User: The target is an outer membrane protein beta-barrel domain-containing protein from the Chryseobacterium group: MKKILLASAIALFAGLNAQTTFGVKAGYALSKLNSSEGDFEFGGFEASLKSKSGFYIGGLVEHKFNNKFAVQGEVEYANLGGKAEVGIPGTGITLTEKMNLNRIVIPVSARYYATPELGIYAGPYVSFKTNNKAKFEVSGPNAGMVDPSGLKEGERYLEKELNDGLKSTDFGLFLGADYNVYKGLFVDARYSFGLTNMIKNPVDGETLKMNFFQLGIGYKFK

The starting design is a 63-residue minibinder: EKKKKIKKLIKAAKSNLILLRIILIGVKPLAKGFKDKDSPIYSALESAIKELEELMKAVKAAR

Predicted structure:
């Protein structure tokens, strides 16, 4: 008699199939690179690291254990990174070096539904470099004295430094919340804390870590 | 004292070598894109680049 084994298999199969949801999400990303020393000043030069606007898009799989607890895995493509703003003494020119760190991000979260609509969550992520890009911008009273087309060689050199000098893999932690607005439509906010020193060959204890905020919308299919 | 300030700058720059490299990579091409190389502003830019190159050299020598 195998009635107990059959009933157990049916219950497990039914439970897994009824509680698994797929979805998509996309939105805005605001990212910043943080160095160990922060801002830098030399001979009138002022250099600081600033937040950069970007985007993300991805897919998700959620498995609910019950009405309160779930796990979710995601695969995202994200345009992350930061900016370096450099004030050049005596010139009235500020150079902005925009560093685009494009990544595949794989987060896994534990989720708690405080209400049927409101989920709060936390977990680890890992991310992998796809391509790093650089863009230069000039600003200030005398910015017009510089032809932006002359900066292309510098952008290529910075791209090389970003691709060769930074680690390909980053891991960290995140927390956030989402709210189901209507049927499968939800809004989402997340903050991620990079724990990896992204510098491939650091000197004298230097660190560079990335934090990023995400605000977006998505849809969970039923 | 001038020498004391230079030593302090070298120590800080060693702890931010990647940032110093990023700054230098960006500032030098600015000179190539400058429209009027006879202007006082271009002279200021070239002086600033020279100082930054000297700092990088000093940081490398101190390693």
């Amino acid at each position: 008699m195998k009635k107990i084994l059959l009933a157990s298999a049916i219950a497990l199969f039914a439970g897994l199939n009824a509680q698994t949801t797929f979805g998509v999400k996309a939105g805005y990303a605001l990212s910043k690179l943080n160095s160990s020393e922060g801002d830098f000043e030399f001979g009138g030069f002022e250099a600081s690291l600033k937040s950069k606007s970007g985007f993300y898009i991805g897919g998700l799989v959620e498995h609910k254990f019950n009405n309160k607890f779930a796990v979710q895995g995601e695969v995202e493509y994200a345009n992350l990174g930061g900016k370096a703003e450099v004030g050049i003494p005596g010139t009235g020119i500020t150079l902005t070096e925009k560093m685009n760190l494009n990544r595949i991000v794989i987060p896994v979260s534990a989720r708690y539904y405080a209400t049927p609509e409101l989920g709060i969550y936390a977990g680890p992520y890992v991310s992998f470099k796809t391509n790093n890009k650089a863009k230069f911008e000039v600003s200030g009273p005398n910015a017009g004295m510089v032809d932006p087309s002359g900066l292309k060689e510098g952008e290529r050199y910075l791209e090389k430094e970003l691709n060769d000098g930074l680690k390909s893999t980053d891991f960290g932690l995140f927390l956030g919340a989402d709210y189901n607005v209507y049927k499968g439509l939800f809004v989402d906010a997340r903050y991620s804390f990079g724990l990896t020193n992204m510098i491939k060959n650091p000197v004298d204890g230097e660190t560079l870590k990335m934090n990023f905020f995400q605000l977006g919308i998505g849809y969970k299919f039923k | 004292e001038k020498k004391k300030k230079i030593k302090k700058l070298i120590k800080a720059a060693k702890s931010n070598l990647i940032l110093l490299r990023i700054i230098l990579i960006g500032v030098k091409p600015l000179a190539k894109g400058f429209k009027d190389k006879d202007s006082p502003i271009y002279s200021a830019l070239e002086s600033a680049i020279k100082e930054l190159e000297e700092l990088m050299k000093a940081v490398k020598a101190a390693r």

Where does it sit?

Advisor: Its second helix lies between target strands carrying F40, V86 and I88 and a target helix carrying Y157, L158 and E161. The following loop runs along target M145 to D147, and the third helix covers target F42 and F45. All structures and binding effects here come from computation rather than measurement.

User: Binder I18 touches target I199, and its backbone hydrogen-bonds to E206. I'm deciding whether to order I18F. Does it bind better or worse than the start?

Advisor: Better; predicted binding improves, making this mutant the running best. F18 keeps the backbone bond and now meets target M99, L166 and L208. The larger ring probably fills a hydrophobic pocket that isoleucine only partly occupies.

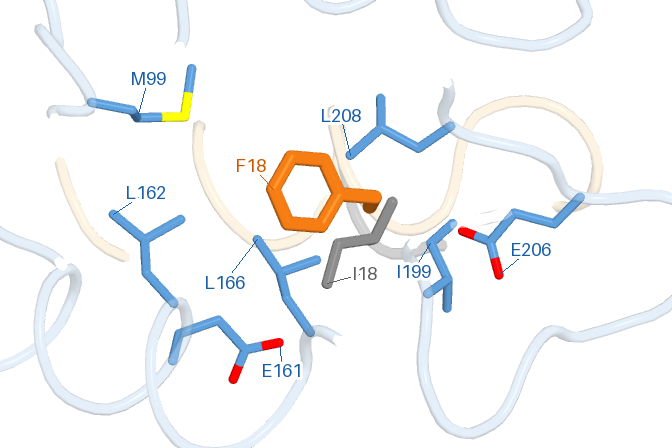
I18F near target M99, L166 and L208, with the old side chain gray, the new one orange and target residues blue. Throughout, dashed lines are the polar contacts of just the one model drawn; the description keeps to bonds found in a majority of the models.

User: Binder L17 touches target V203 and makes a backbone bond to E206, while P29 rests on G154. How does L17R with P29A stack up against the running best?

Advisor: Ahead of it in the predictions, so both substitutions carry forward. R17 keeps the same contacts, and A29 meets target F136. Removing a proline may relax the helix, and arginine may suit the acidic surroundings, but their contributions can't be separated.

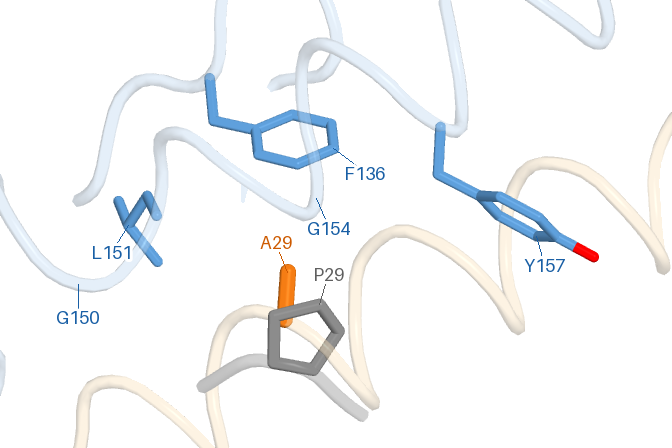
P29A with target F136, G154 and Y157.

User: Binder K14 touches target D204, and G26 barely reaches L95, E97 and F136. Is K14H with G26F a weaker or stronger partner?

Advisor: Far weaker, the modelling suggests, and it is dropped. H14 touches target V203 and bonds to the D204 backbone. F26 presses against L95, E97 and F136, while binder L30 and F34 lose target I93. I suspect the ring crowds a spot that suits glycine, though neither substitution is tested alone.

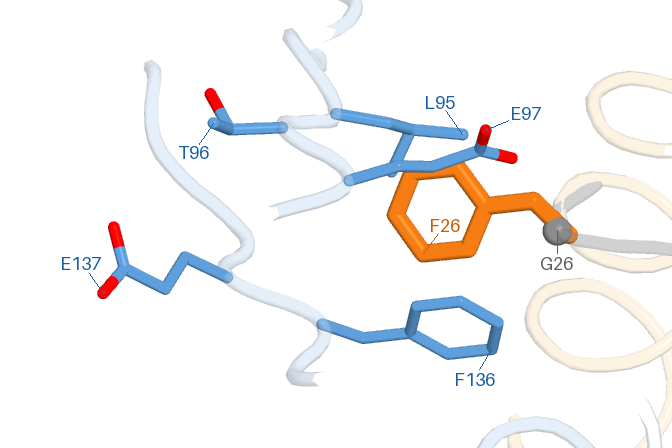
G26F with target L95, E97 and F136.

User: In the running best, binder L19 lies against target F40. Rate L19I as a modification.

Advisor: Most likely neutral for predicted binding, so L19 stays. I19 keeps F40 and adds target L49, while binder L20 loses F40. These similarly sized hydrophobic side chains seem to do comparable work.

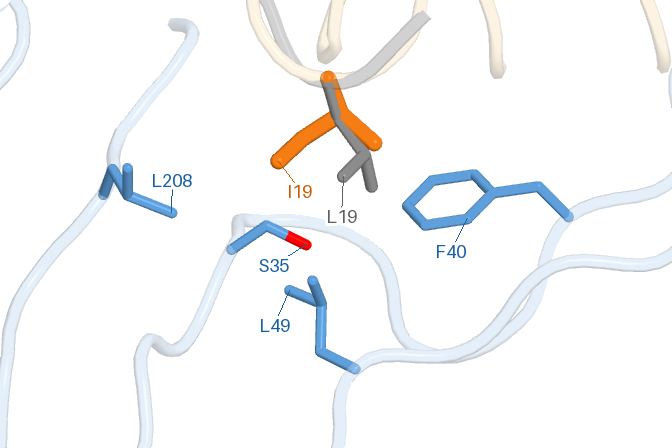
L19I with target F40 and L49.

User: Binder A48 touches target F45 and P89. Would A48S bind better or worse?

Advisor: Neither; it is predicted to be about the same, and A48 stays. S48 keeps F45 but loses P89. Serine is probably small enough to fit, but its hydroxyl finds no hydrogen-bond partner on the target.

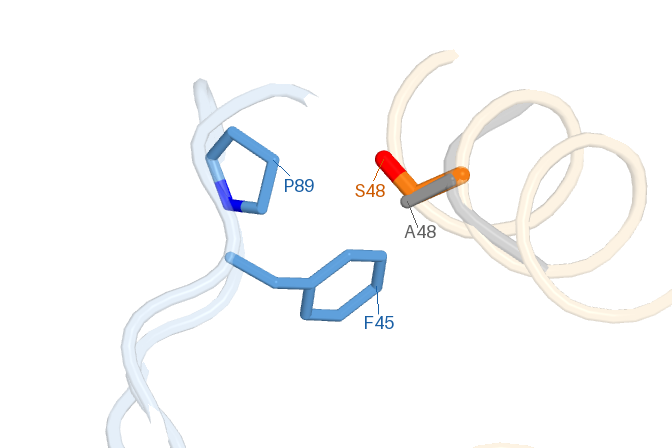
A48S with target F45 and P89.

User: Binder K14 touches target D204, I41 touches T91, N142 and M145, and E51 grazes F42 and G43. How does a mutant with K14E, I41E and E51L stack up?

Advisor: Roughly level by prediction, so none is adopted. E14 barely reaches the target, E41 keeps T91 and M145, and L51 settles against G43. These positions may be exposed enough to tolerate changes of charge, although gains and losses could also cancel.

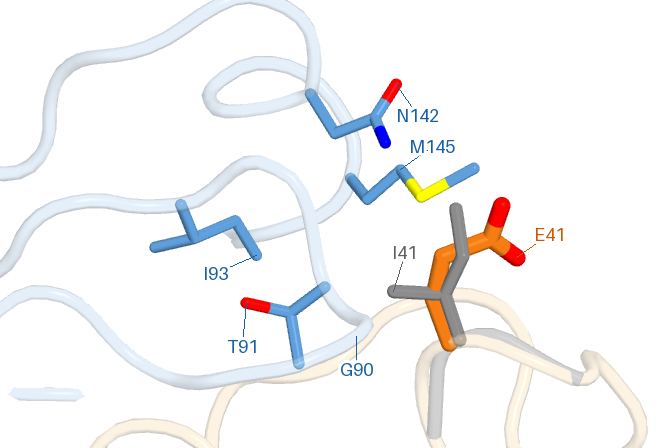
I41E with target T91, N142 and M145.

User: Binder S15 makes a backbone bond to target S36, R21 forms a salt bridge with E161, and K35 lies along G144 to D147. Is S15G with R21K and K35R weaker or stronger?

Advisor: Apparently neither, in the models, and the running best stands. All those interactions survive. Backbone bonds need no particular side chain, and exchanging lysine and arginine preserves the charge, which plausibly explains the tie.

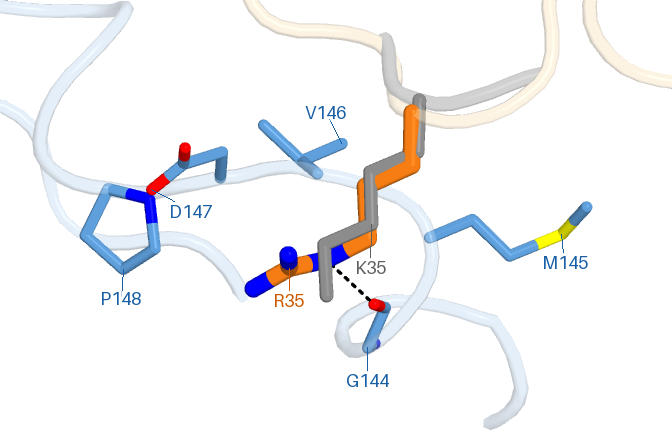
K35R with target G144, M145, V146 and D147.

User: Binder L52 touches target F42. How would you rate L52F?

Advisor: Most likely neutral, going by the prediction, so L52 remains. F52 reaches target F45 as well as F42, but binder N16 loses its bond to target S35 and L19 loses F40. The added packing may be offset by those shifts.

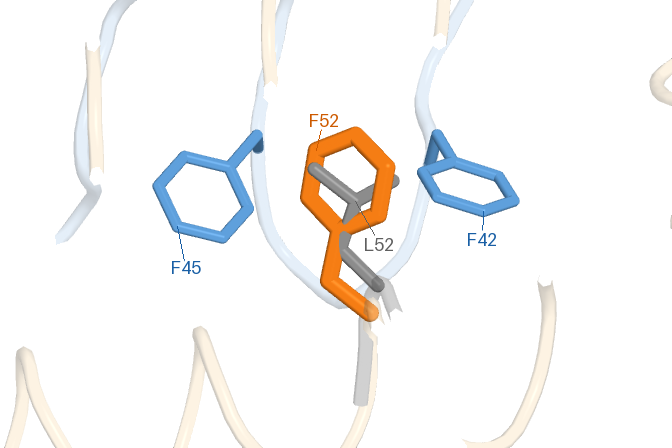
L52F with target F42 and F45.

User: Binder R21 pairs with target E161, I25 touches Y157, L158 and E161, and L30 touches I93, V138 and V146. Should I expect better or worse binding from R21L, I25F and L30F together?

Advisor: Worse; predicted binding drops, and the mutant is set aside. L21 still touches E161 but cannot form the salt bridge, F25 loses E161, and F30 trades V138 for I88. Binder R17 also exchanges its backbone bond to target E206 for a salt bridge. The missing charge at 21, the bulkier rings or both could be responsible.

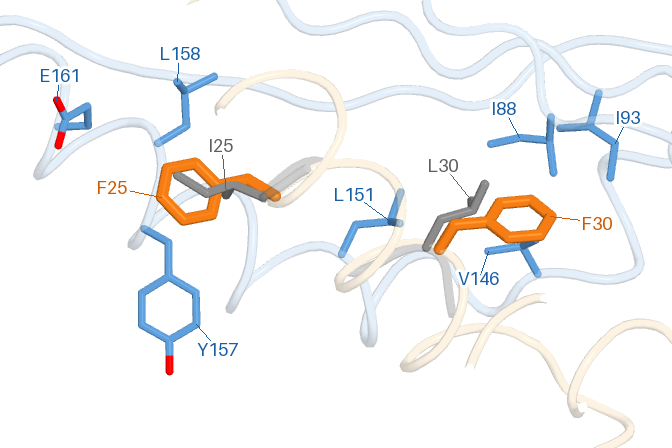
L30F and I25F with target I88, I93, V146, Y157 and L158.

User: Binder I23 touches target V86, and L52 touches F42. How does I23L with L52R compare with the running best?

Advisor: It is predicted to fall behind, so neither is kept. L23 adds target F40 and A47, and R52 touches F42 and F45, while binder L9, K14 and S15 lose contacts. A charge against aromatic rings may be costly, or leucine may shift the helix; the pair leaves that open.

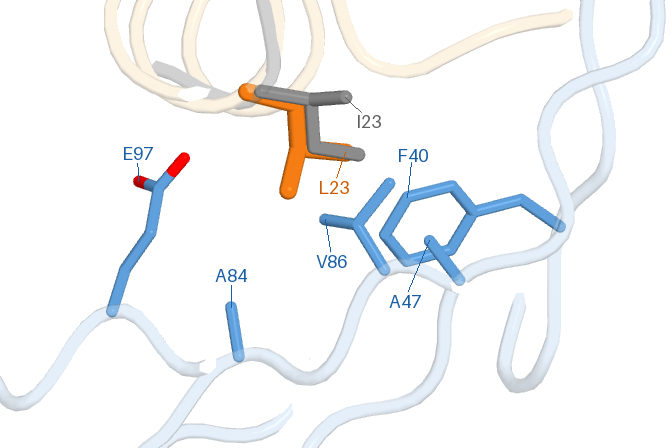
I23L with target F40, A47 and V86.

User: Binder K32 forms a salt bridge with target E153, L52 touches F42, and R63 touches V203. Do K32H, L52Y and R63I make a weaker or stronger partner?

Advisor: Neither, it appears from the models, and the running best is unchanged. H32 loses the salt bridge, I63 barely reaches the target, and Y52 spans F42 and F45. Since L52F is also level, an aromatic at 52 seems to add little, and the K32 bridge may be dispensable.

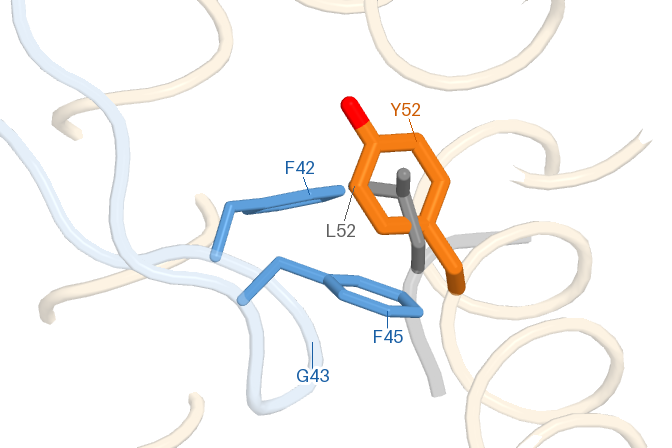
L52Y with target F42 and F45.

User: Binder L20 sits against target F40. What is your rating of L20F?

Advisor: Neutral is the likeliest computed effect, so L20 stays. F20 touches both target F40 and F42. This patch seems to accept a larger hydrophobic residue here without rewarding it.

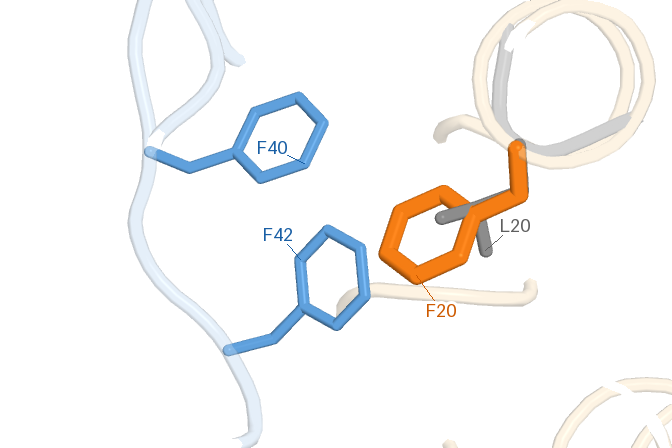
L20F with target F40 and F42.

User: Binder N16 hydrogen-bonds to target S35 and touches E37 and F40, G33 makes a backbone bond to D147, and E51 grazes F42 and G43. If I order N16K with G33N and E51F, is binding better or worse?

Advisor: Better; binding is expected to improve, and this becomes the running best. K16 keeps the S35 bond and forms a salt bridge with E37. N33 keeps the D147 bond, adds one to the G150 backbone and touches L151. F51 lies against F42, G43 and F45. Each change suits its surroundings, but none can be credited alone.

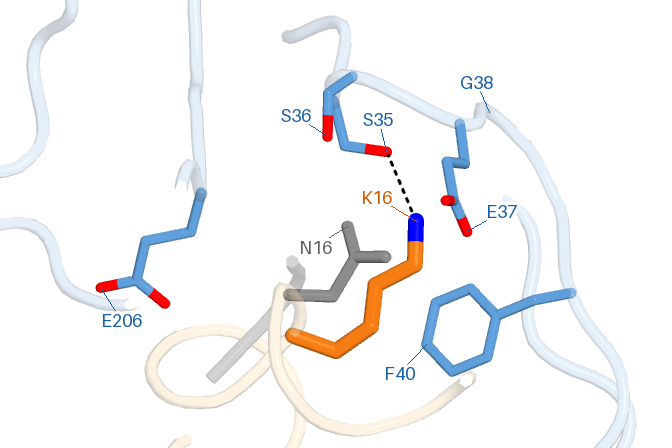
N16K with target S35, E37 and F40.

User: Binder K14 touches target D204, F34 touches M145 and V146, and K35 lies along G144 to D147. Where does K14N with F34L and K35S stand against that new running best?

Advisor: Behind it, according to the predictions, and it is not kept. N14 shifts to target V203, and L34 loses V146. S35 in the binder still bonds to the target M145 backbone but loses the G144 bond and lysine's packing. The shorter side chains probably cover this stretch less well.

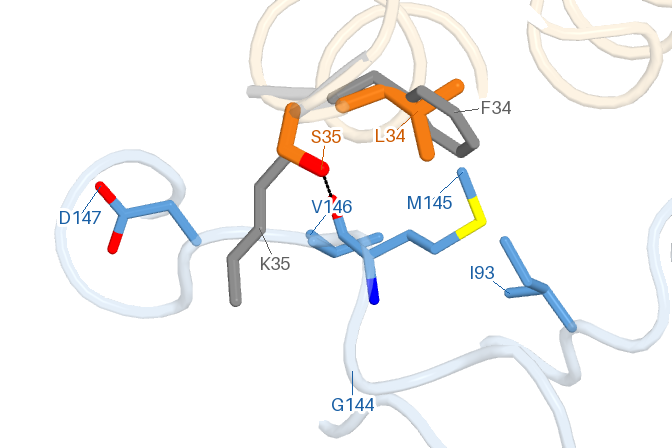
K35S and F34L with target G144, M145, V146 and D147.

User: Binder V27 touches target I88, and F34 again touches M145 and V146. Is V27A with F34L weaker or stronger?

Advisor: Weaker, the models suggest, so both are dropped. A27 touches target F45 instead of I88, and L34 again loses V146. F34L appears in both of these weaker mutants, which hints that the ring matters, though shrinking V27 could also hurt.

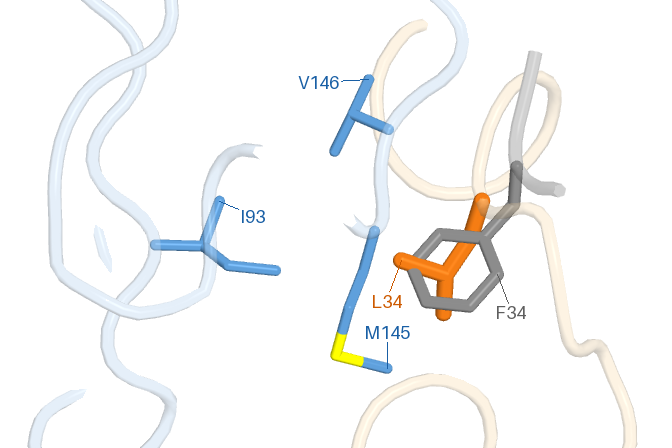
F34L with target I93, M145 and V146.

User: Binder S15 touches target E206, K35 lies along G144 to D147, and R63 now forms a salt bridge with D204. Rate S15T with K35R and R63M.

Advisor: Most likely neutral for modelled binding, so the running best stays. T15 touches target G205, R35 reproduces lysine's contacts, and M63 keeps V203 but loses the salt bridge. That bridge, at the binder's very end, probably contributes little.

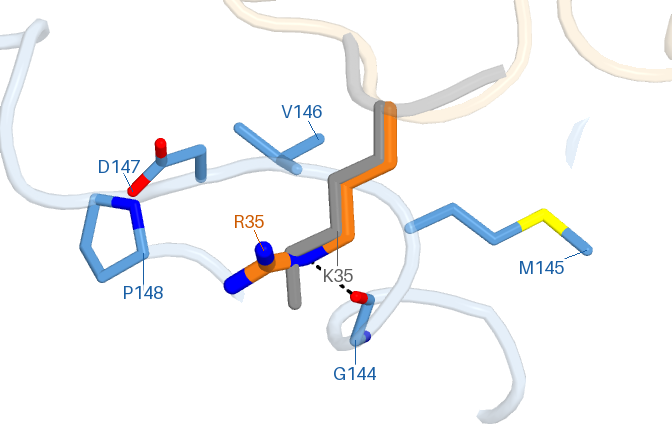
K35R with target G144, M145, V146 and D147.

User: Which design is best overall?

Advisor: The one carrying N16K, L17R, I18F, P29A, G33N and E51F. It is predicted to bind far better than the start, with a confidently modelled interface. Its sequence is: EKKKKIKKLIKAAKSKRFLLRIILIGVKALAKNFKDKDSPIYSALESAIKFLEELMKAVKAAR

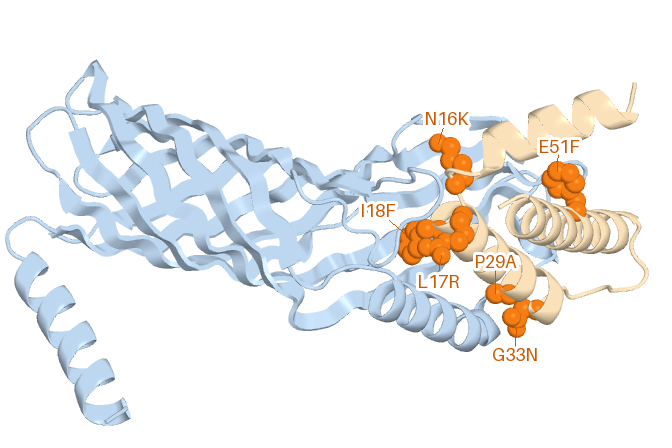
The final complex, with the target pale blue, the binder pale orange and side chains that differ from the start as orange spheres.

User: What does this target want from a binder?

Advisor: The predictions favor a hydrophobic second helix with charges placed beside target glutamates. The clearest preference is phenylalanine at binder 18, near target L166 and L208. The best design has aliphatic I22, I23, I25, V27 and L30 along that helix, and small residues at 26 and 29.

From grouped substitutions, and so less certainly, the predictions favor positive side chains at binder 16, 17 and 21, facing target E37, E206 and E161. They also favor N33 bonding to the target backbone, F34 over target V146, lysine or arginine at 35, and F51 against target F42 and F45. Binder positions 15, 32 and 63 look tolerant, and larger rings at 20 or 52 bring no predicted gain.

The changes to avoid are those found in mutants predicted to be weaker, above all the pair containing G26F. Be wary too of rings at 25 and 30, losing the charge at 21, I23L with arginine at 52, and shorter side chains at 27, 34 and 35.